User: The target is a DUF5667 domain-containing protein from Candidatus Shapirobacteria, and the chain shown may be only one domain of it. Target sequence: MKKSNIFVFSLFLLVTLFSPIPSQAILGNFLNFRSELKNEKINTKIETKSEVKLERRNQKLETKRTRAQAILKRLRQGIISRYKNTLKLKAKIEARLAKGNNTQAKAKFATFSDVKYKTDLAAFDAKTSLILTSDTPLKLTPELKVLAKSLQSDIKTMRQVLADTLRLIIKAR
The binder is a 73-residue minibinder. Starting sequence: SESEKAKKIIKHYKRIFKKLKKRLKKADPKERKEIIEDIFLLFLIAKGEFWDVTSDPDLRRRFQKYFMEFLGL

Folding the sequences together gives this model.
């Protein structure tokens, strides 16, 4: 029973107590109102059985979507964290390069690029968004694993450029 | 295997750190600061490579302890 029906019952009782309308007319209106509530209750019960069956199917699908999203969110958070740490390291090495005139290290540092990483992340996010509307969210997992592996490789490549830059700084000493 | 990759990373960076420790002994105050900064940056790089090879918290803790002791930190 919805809250609005409780309010209507309360208002109807209040009208009955203070209304100049004869009791037979008020009773007739109440019986018609009860009949309308019974019909709405029966229709609500039929809709509720259909809604319960659909809701159980939706709950199973939503559980699969939630599990997939949780896994992908944790994976994405780890990848983003590694990328942010790589940018912090890049900034530290850039500041170190500014203290000298190491041409070889500066040339290596100039090859640093996050373009492939950003491209692969956009592709990962596009595939992840399909989980929200997929009837088979777990079937998207293999493609997302490939993209995640590409993102990890992209981070490794970026870190290798930074490592090679630092090694050139150290070698020159 | 993860164990073999982990050992290779340790061996590689141990060699580089040994070289830097040797140069640190002969460095003037300015050069000492630069070498210490280079050691710190190099340790961050080595840690990242080691973390990429293993997620085992015991191996990670032992890696940090090993190099902190090796570097006298």
């Amino acid at each position: 029973m919805k809250k609005s029906n409780i309010f209507v019952f309360s208002l109807f009782l209040l009208v009955t107590l203070f209304s100049p309308i004869p009791s037979q007319a008020i009773l007739g209106n109440f019986l018609n109102f009860r009949s309308e509530l019974k019909n709405e209750k029966i229709n609500t019960k039929i809709e509720t059985k259909s809604e319960v069956k659909l809701e159980r199917r939706n709950q199973k699908l939503e559980t699969k979507r939630t599990r997939a999203q949780a896994i992908l969110k944790r994976l994405r958070q780890g990848i983003i964290s590694r990328y942010k740490n790589t940018l912090k390291l890049k900034a530290k090495i850039e500041a170190r390069l500014a203290k000298g005139n190491n041409t070889q290290a500066k040339a290596k540092f100039a090859t640093f690029s996050d373009v492939k990483y950003k491209t692969d992340l956009a592709a990962f996010d596009a595939k992840t968004s399909l989980i929200l509307t997929s009837d088979t969210p777990l079937k998207l997992t293999p493609e997302l694993k490939v993209l995640a592996k590409s993102l990890q490789s992209d981070i490794k490549t970026m870190r290798q450029v930074l490592a090679d830059t630092l090694r050139l700084i150290i070698k020159a000493r | 295997s993860e164990s073999e990759k982990a050992k290779k990373i340790i061996k590689h960076y141990k060699r580089i750190f040994k070289k830097l420790k040797k140069r640190l002994k002969k460095a003037d105050p300015k050069e000492r600061k630069e070498i210490i900064e280079d050691i710190f940056l190099l340790f961050l790089i080595a840690k990242g490579e080691f973390w990429d090879v293993t997620s085992d918290p015991d191996l990670r803790r032992r890696f940090q302890k090993y190099f902190m002791e090796f570097l006298g930190l």
Where on the target does it sit?

Advisor: It sits across three helical stretches of the target: an early one (S4 to T16), a middle one (R82 to K99) and the last one (K156 to K171), plus the loop around F18, P20 and P22. The surface mixes greasy residues, such as L89, L166 and I170, with many positive charges, such as R82, R96, K99, R167 and R173. The binder's helix 2 does most of the work. L41, L42 and I45 cover the greasy part, while E34, E37, D38, E49 and D52 pair with the charges. Helix 1 adds Y13, L20 and R23. Both the structures and the binding effects here are computed, not measured, so read every outcome as a prediction.

User: Is R23A together with I45V something I'd regret ordering, binding-wise? One is in helix 1, the other in helix 2.

Advisor: No, the pair is predicted to improve binding, so it becomes the best design so far. R23 lies against the target's R173, two positive charges side by side; A23 makes no steady contact. V45 still packs on L89 and A163 but gives up L166. Relief of the charge clash may be what helps, though the two mutations aren't separated.

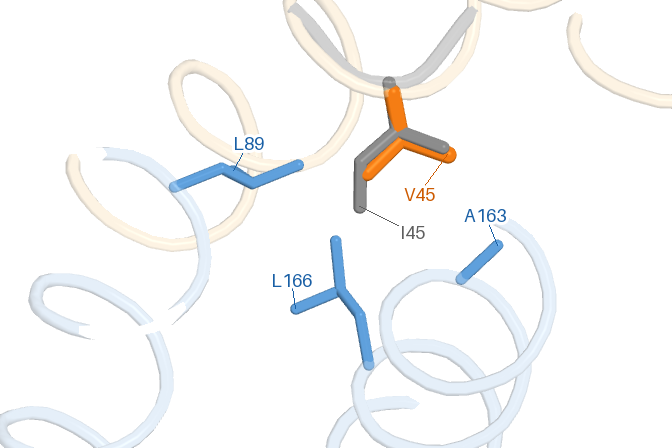
Binder I45V, with the old side chain in gray, the new one in orange and target residues L89, A163 and L166 in blue. Dashes in these pictures mark polar contacts in a single prediction; the text counts only contacts that most of the models share.

User: Next round: L41Q in helix 2 with S55Q in the loop after it. Which direction is binding predicted to move?

Advisor: Downward, and by a lot, so the best design so far stays. L41 packs on the target's K92, R96 and L166, and S55 on P22. With both changed, the model can't place the binder with confidence, so there are no new contacts to read. A polar side chain probably suits the greasy spot at 41 poorly, but S55Q could share the blame.

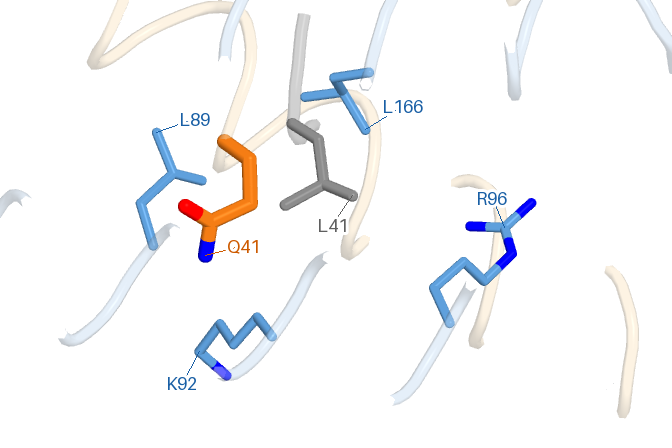
Binder L41Q near target residues L89, K92, R96 and L166.

User: I'd like to know whether E49L, late in helix 2, is expected to keep, gain or lose binding.

Advisor: It's likely to lose binding, and the mutation is dropped. In the starting design, E49 forms a salt bridge with the target's R167; in the best design so far, it only grazes Q160, A163 and R167. L49 still grazes Q160 and A163 but no longer R167. The likely cost is a negative charge next to a positive one.

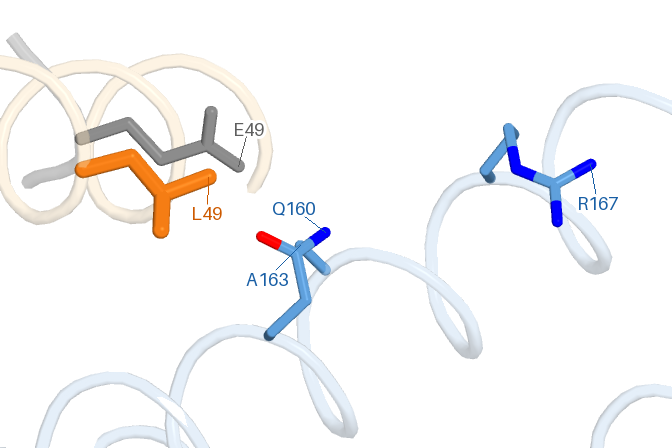
Binder E49L near target residues Q160, A163 and R167.

User: Does F40L plus L41K, neighbors in helix 2, bind less or more avidly than the best design so far?

Advisor: Much less avidly, according to the prediction, so neither is kept. F40 packs on the target's L11, and L41 on K92, R96 and L166. The variant gets no trustworthy placement. K41 would put a positive charge near K92 and R96, which probably hurts, but F40L came along and can't be cleared.

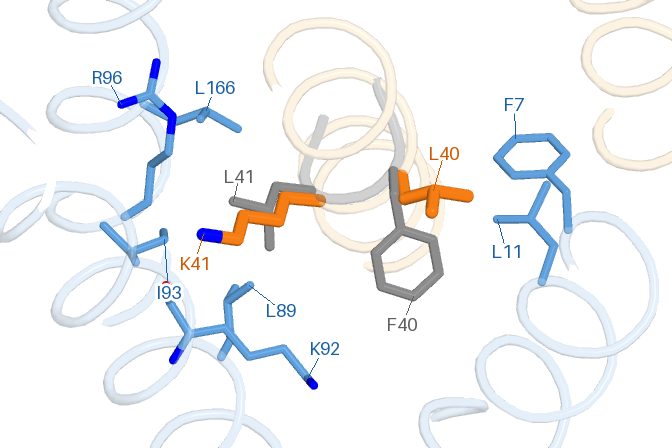
Binder F40L and L41K, with target residues including L11, K92, R96 and L166.

User: True or false: with F40H and K47H, both in helix 2, the binder is no longer predicted to bind as well as the best design so far.

Advisor: False; it's predicted to bind about as well. With no gain, the best design so far stays. F40 loses its packing on L11, and K47 loses side-chain hydrogen bonds to S19 and to the backbone of V15. Neither histidine makes a steady contact. The lost contacts would suggest a penalty, so they don't explain the level result.

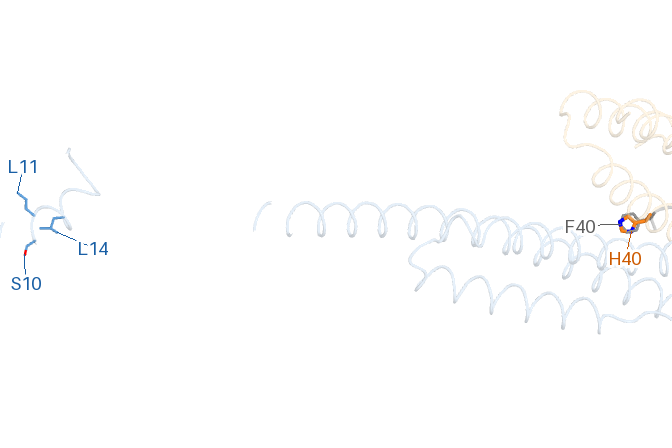
Binder F40H near target residues S10, L11 and L14.

User: Does L44E, in the middle of helix 2, damage the predicted interface?

Advisor: No, binding likely holds, at about the same level, and the design isn't replaced. L44 packs on the target's F18 and L89. E44 keeps L89, gives up F18 and gains a salt bridge with K92. The new charge pair plausibly makes up for the lost greasy contact.

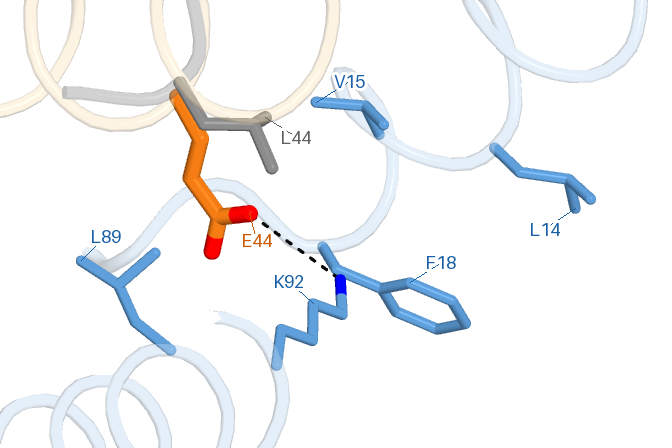
Binder L44E near target residues L14, V15, F18, L89 and K92.

User: Would I regret ordering L42F with D52S, again both in helix 2?

Advisor: Probably; binding is predicted to get far worse, and the pair is rejected. F42 keeps L42's packing on L166 and I170 and even adds R167. D52, however, has a salt bridge with the target's R82, and S52 only grazes that residue. Losing the charge pair is one likely cause, but the bulkier F42 may also fit badly.

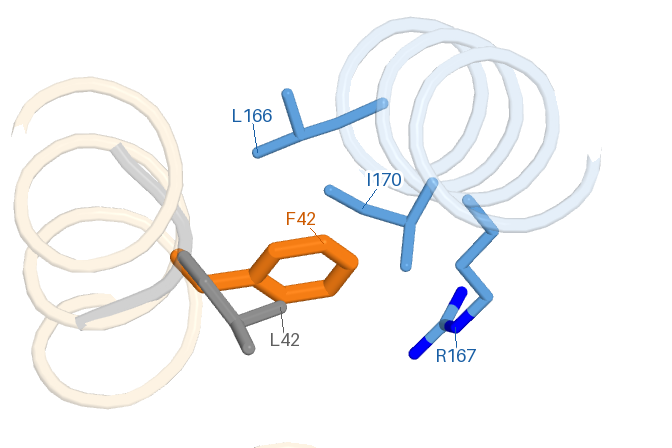
Binder L42F near target residues L166, R167 and I170.

User: Which way is binding predicted to go with K47M in helix 2 and L73P at the very end of the chain?

Advisor: Downward, so the best design so far carries on. M47 packs on V15 but can't replace K47's hydrogen bonds to S19 and the V15 backbone. P73 gains packing on S4 and a hydrogen bond to it from its own backbone, where L73 had no steady contact. Other contacts appear too, including a salt bridge from the binder's E31 to R173. On contacts alone, the drop isn't well explained.

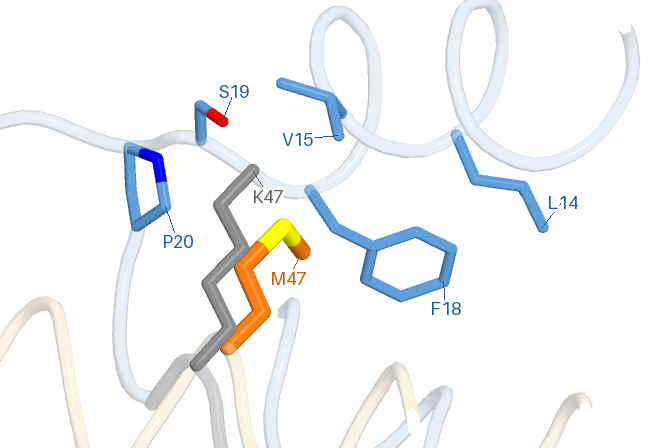
Binder K47M near target residues L14, V15, F18, S19 and P20.

User: Is the variant with L41W and F43M expected to keep, gain or lose binding? Both are in helix 2.

Advisor: It's likely to lose a great deal of binding, and it isn't carried forward. L41 packs on K92, R96 and L166, while F43 packs on V15. Once more the model finds no reliable placement. Tryptophan is greasy but much larger than leucine, so size may be the problem at 41. F43M could contribute as well.

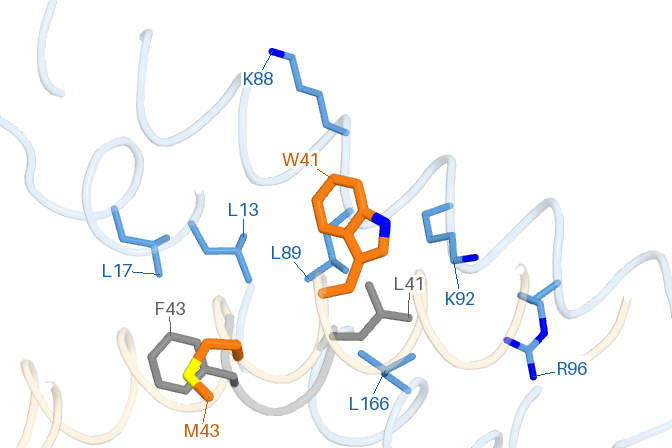
Binder L41W and F43M, with target residues including K92, R96 and L166.

User: Does G48A, in helix 2, bind less or more avidly than the best design so far?

Advisor: About equally avidly, by the prediction, so nothing is replaced. G48 barely meets the target's R159; A48 packs on it and forms a hydrogen bond to it through its backbone. Meanwhile, V45 loses its packing on L89. Those gains and losses may simply cancel.

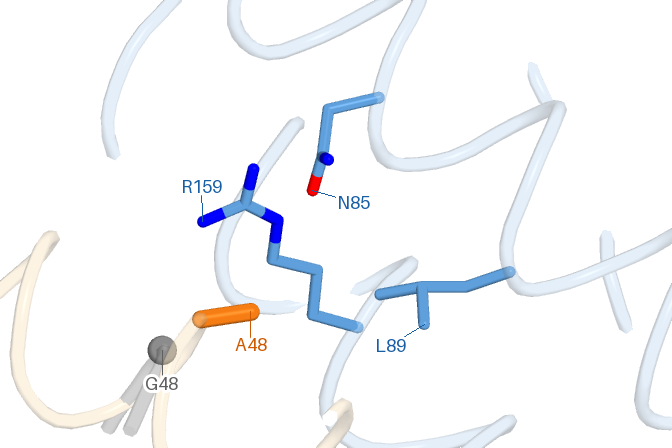
Binder G48A near target residues N85, L89 and R159.

User: True or false: with I16L and K19I, both in helix 1, the binder is no longer predicted to bind as well.

Advisor: False; it's predicted to bind better, and this becomes the best design so far. I16 packs on the target's I170, while L16 packs on K171. K19 has no steady contact, but I19 takes up the packing on I170. Swapping a charged side chain for a greasy one beside I170 is a sensible source of the gain, though the two mutations arrive together.

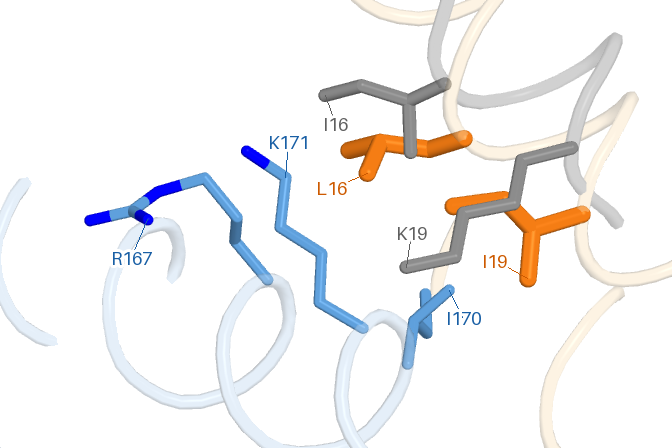
Binder I16L and K19I near target residues R167, I170 and K171.

User: Would L41P in helix 2, with G72T near the end of the chain, damage the interface?

Advisor: Yes, binding likely suffers badly, and the pair is discarded. L41 packs on K92, R96 and L166, while G72 touches nothing steadily. The variant has no dependable placement. Proline tends to break helices, so L41P is the likelier culprit, though G72T isn't tested apart from it.

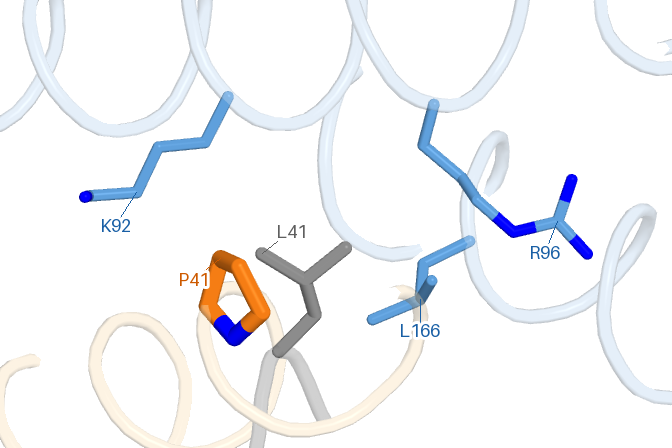
Binder L41P near target residues K92, R96 and L166.

User: Is W51E, toward the end of helix 2, something I'd regret ordering?

Advisor: Probably; binding is predicted to get worse, so W51 stays. W51 lightly touches the target's S19 and P22, and E51 lightly touches P22 and S23. The count of neighbors hardly changes, but a large aromatic side chain probably suits this proline-containing loop better than a charged one.

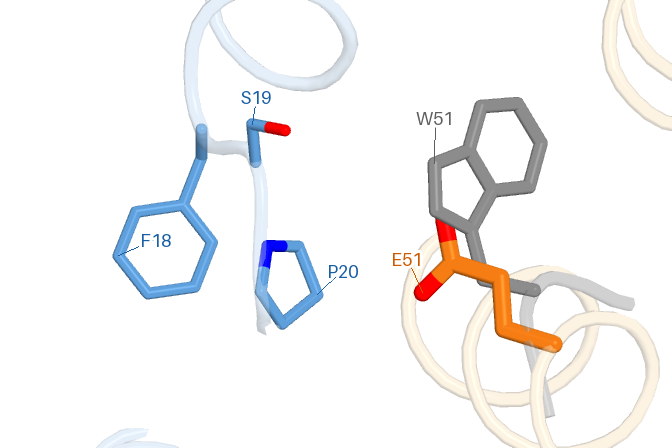
Binder W51E near target residues F18, S19 and P20.

User: G48A comes back, now with F63Y in helix 3. Which direction does binding move in the prediction?

Advisor: Downward, and the best design so far is unchanged. A48 again packs on R159 and bonds to it through its backbone, and V45 again loses L89. Neither F63 nor Y63 makes a steady contact with the target. G48A alone came out level on the earlier design, which points toward F63Y, but the background has changed and the contacts don't settle it.

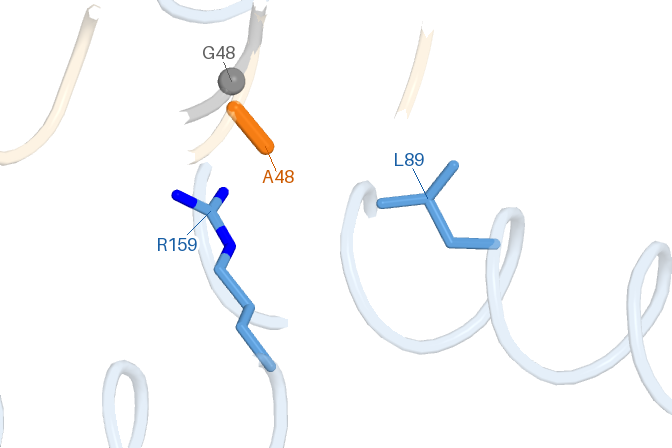
Binder G48A near target residues L89 and R159.

User: And L44E, retried on the newer design: is it expected to keep, gain or lose binding?

Advisor: It's likely to keep it, at about the same level, so L44 remains. Here L44 only grazes L89 and K92, whereas E44 packs on L89 and forms a salt bridge with K92. The binder's pose shifts, and L41 loses its packing on R96. As before, a favorable charge pair may be offset by losses elsewhere.

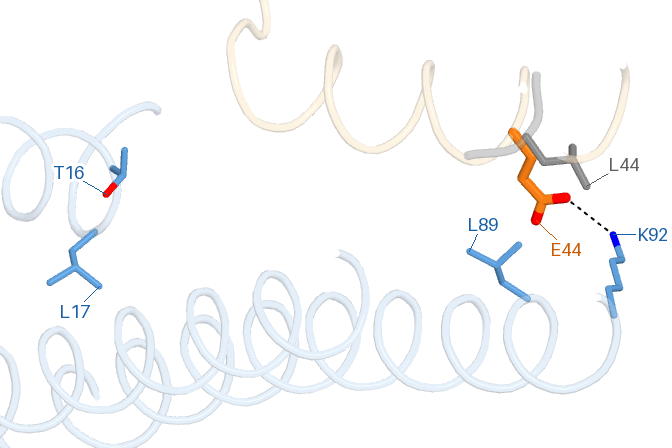
Binder L44E near target residues T16, L17, L89 and K92.

User: Does A23P in helix 1 with V45D in helix 2 bind less or more avidly?

Advisor: Much less avidly, by the prediction, and both are dropped. V45 packs on L89, A163 and L166; D45 keeps the last two but loses L89. A23 grazes R173, and P23 has no steady contact. A charged side chain fits poorly among greasy neighbors, and proline can disturb a helix, so either could be responsible.

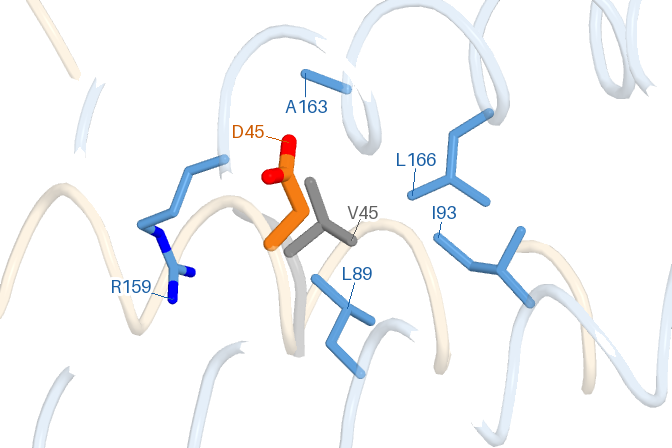
Binder V45D, with target residues including L89, A163 and L166.

User: True or false: with R60Y, in helix 3, the binder is no longer predicted to bind as well as the best design so far.

Advisor: False; it's predicted to bind better, and it takes over as the best design so far. R60 only brushes P22, while Y60 packs on the target's V15. Trading a charge for an aromatic ring next to a greasy residue probably accounts for it. F40 also gains packing on L14, and I19 on K171.

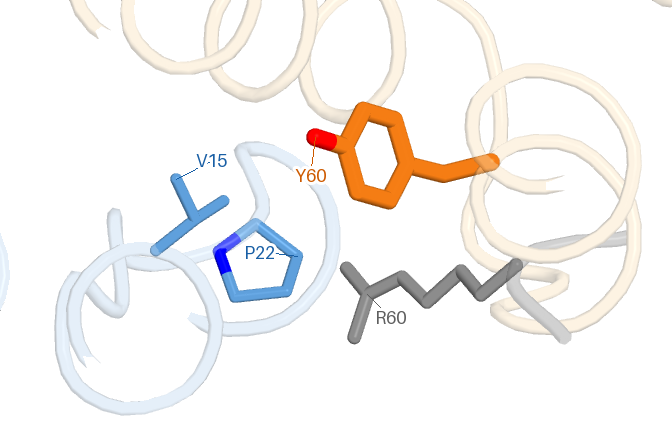
Binder R60Y near target residues V15 and P22.

User: So which design comes out on top overall?

Advisor: That one, carrying R23A, I45V, I16L, K19I and R60Y. It's predicted to bind far better than the starting design, with a confidently modeled interface. Final sequence: SESEKAKKIIKHYKRLFKILKKALKKADPKERKEIIEDIFLLFLVAKGEFWDVTSDPDLYRRFQKYFMEFLGL

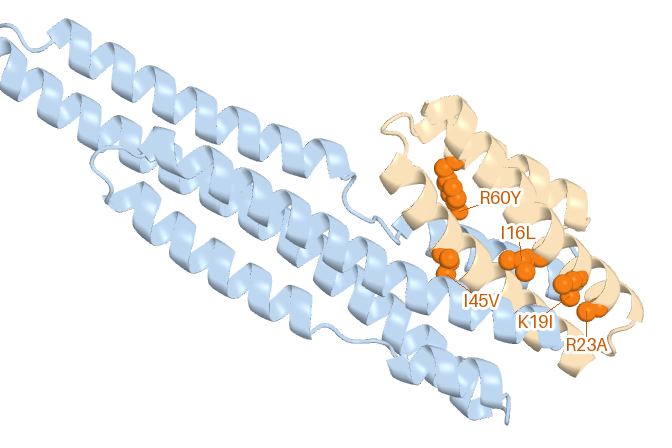
The whole final complex, with the target in pale blue, the binder in pale orange and the side chains that differ from the start as orange spheres.

User: What does this target want from a binder?

Advisor: The predictions favor a greasy helix 2 with acids placed to meet the target's positive charges. L41 is the clearest anchor, against K92, R96 and L166: glutamine, lysine, tryptophan and proline all come out far worse there, though each has a different companion mutation. Keep L42 against L166 and I170, too, though the case against phenylalanine is clouded by D52S. At 45, valine is accepted; aspartate is suspect, but was tried only with A23P.

For charge, keep E49 near R167, since leucine alone is predicted to cost binding. D52 facing R82 looks worth keeping, with less certainty. E37 and D38 also pair with K99, R96 and R173 in the final model, but no round tests them.

Helix 1 favors greasy residues at 16 and 19, near I170 and K171, and an uncharged residue at 23 rather than an arginine facing R173. Along the early helix and the loop, aromatics do well: Y60 on V15, and W51 by P20 and P22, where glutamate is predicted to be worse.

Some positions are forgiving. Position 44 takes leucine or glutamate, and G48A alone is level. Position 47 is unclear: histidine is level alongside F40H, while methionine is worse alongside L73P. Above all, avoid polar, positive or helix-breaking residues at 41, and avoid adding positive charge next to the target's own.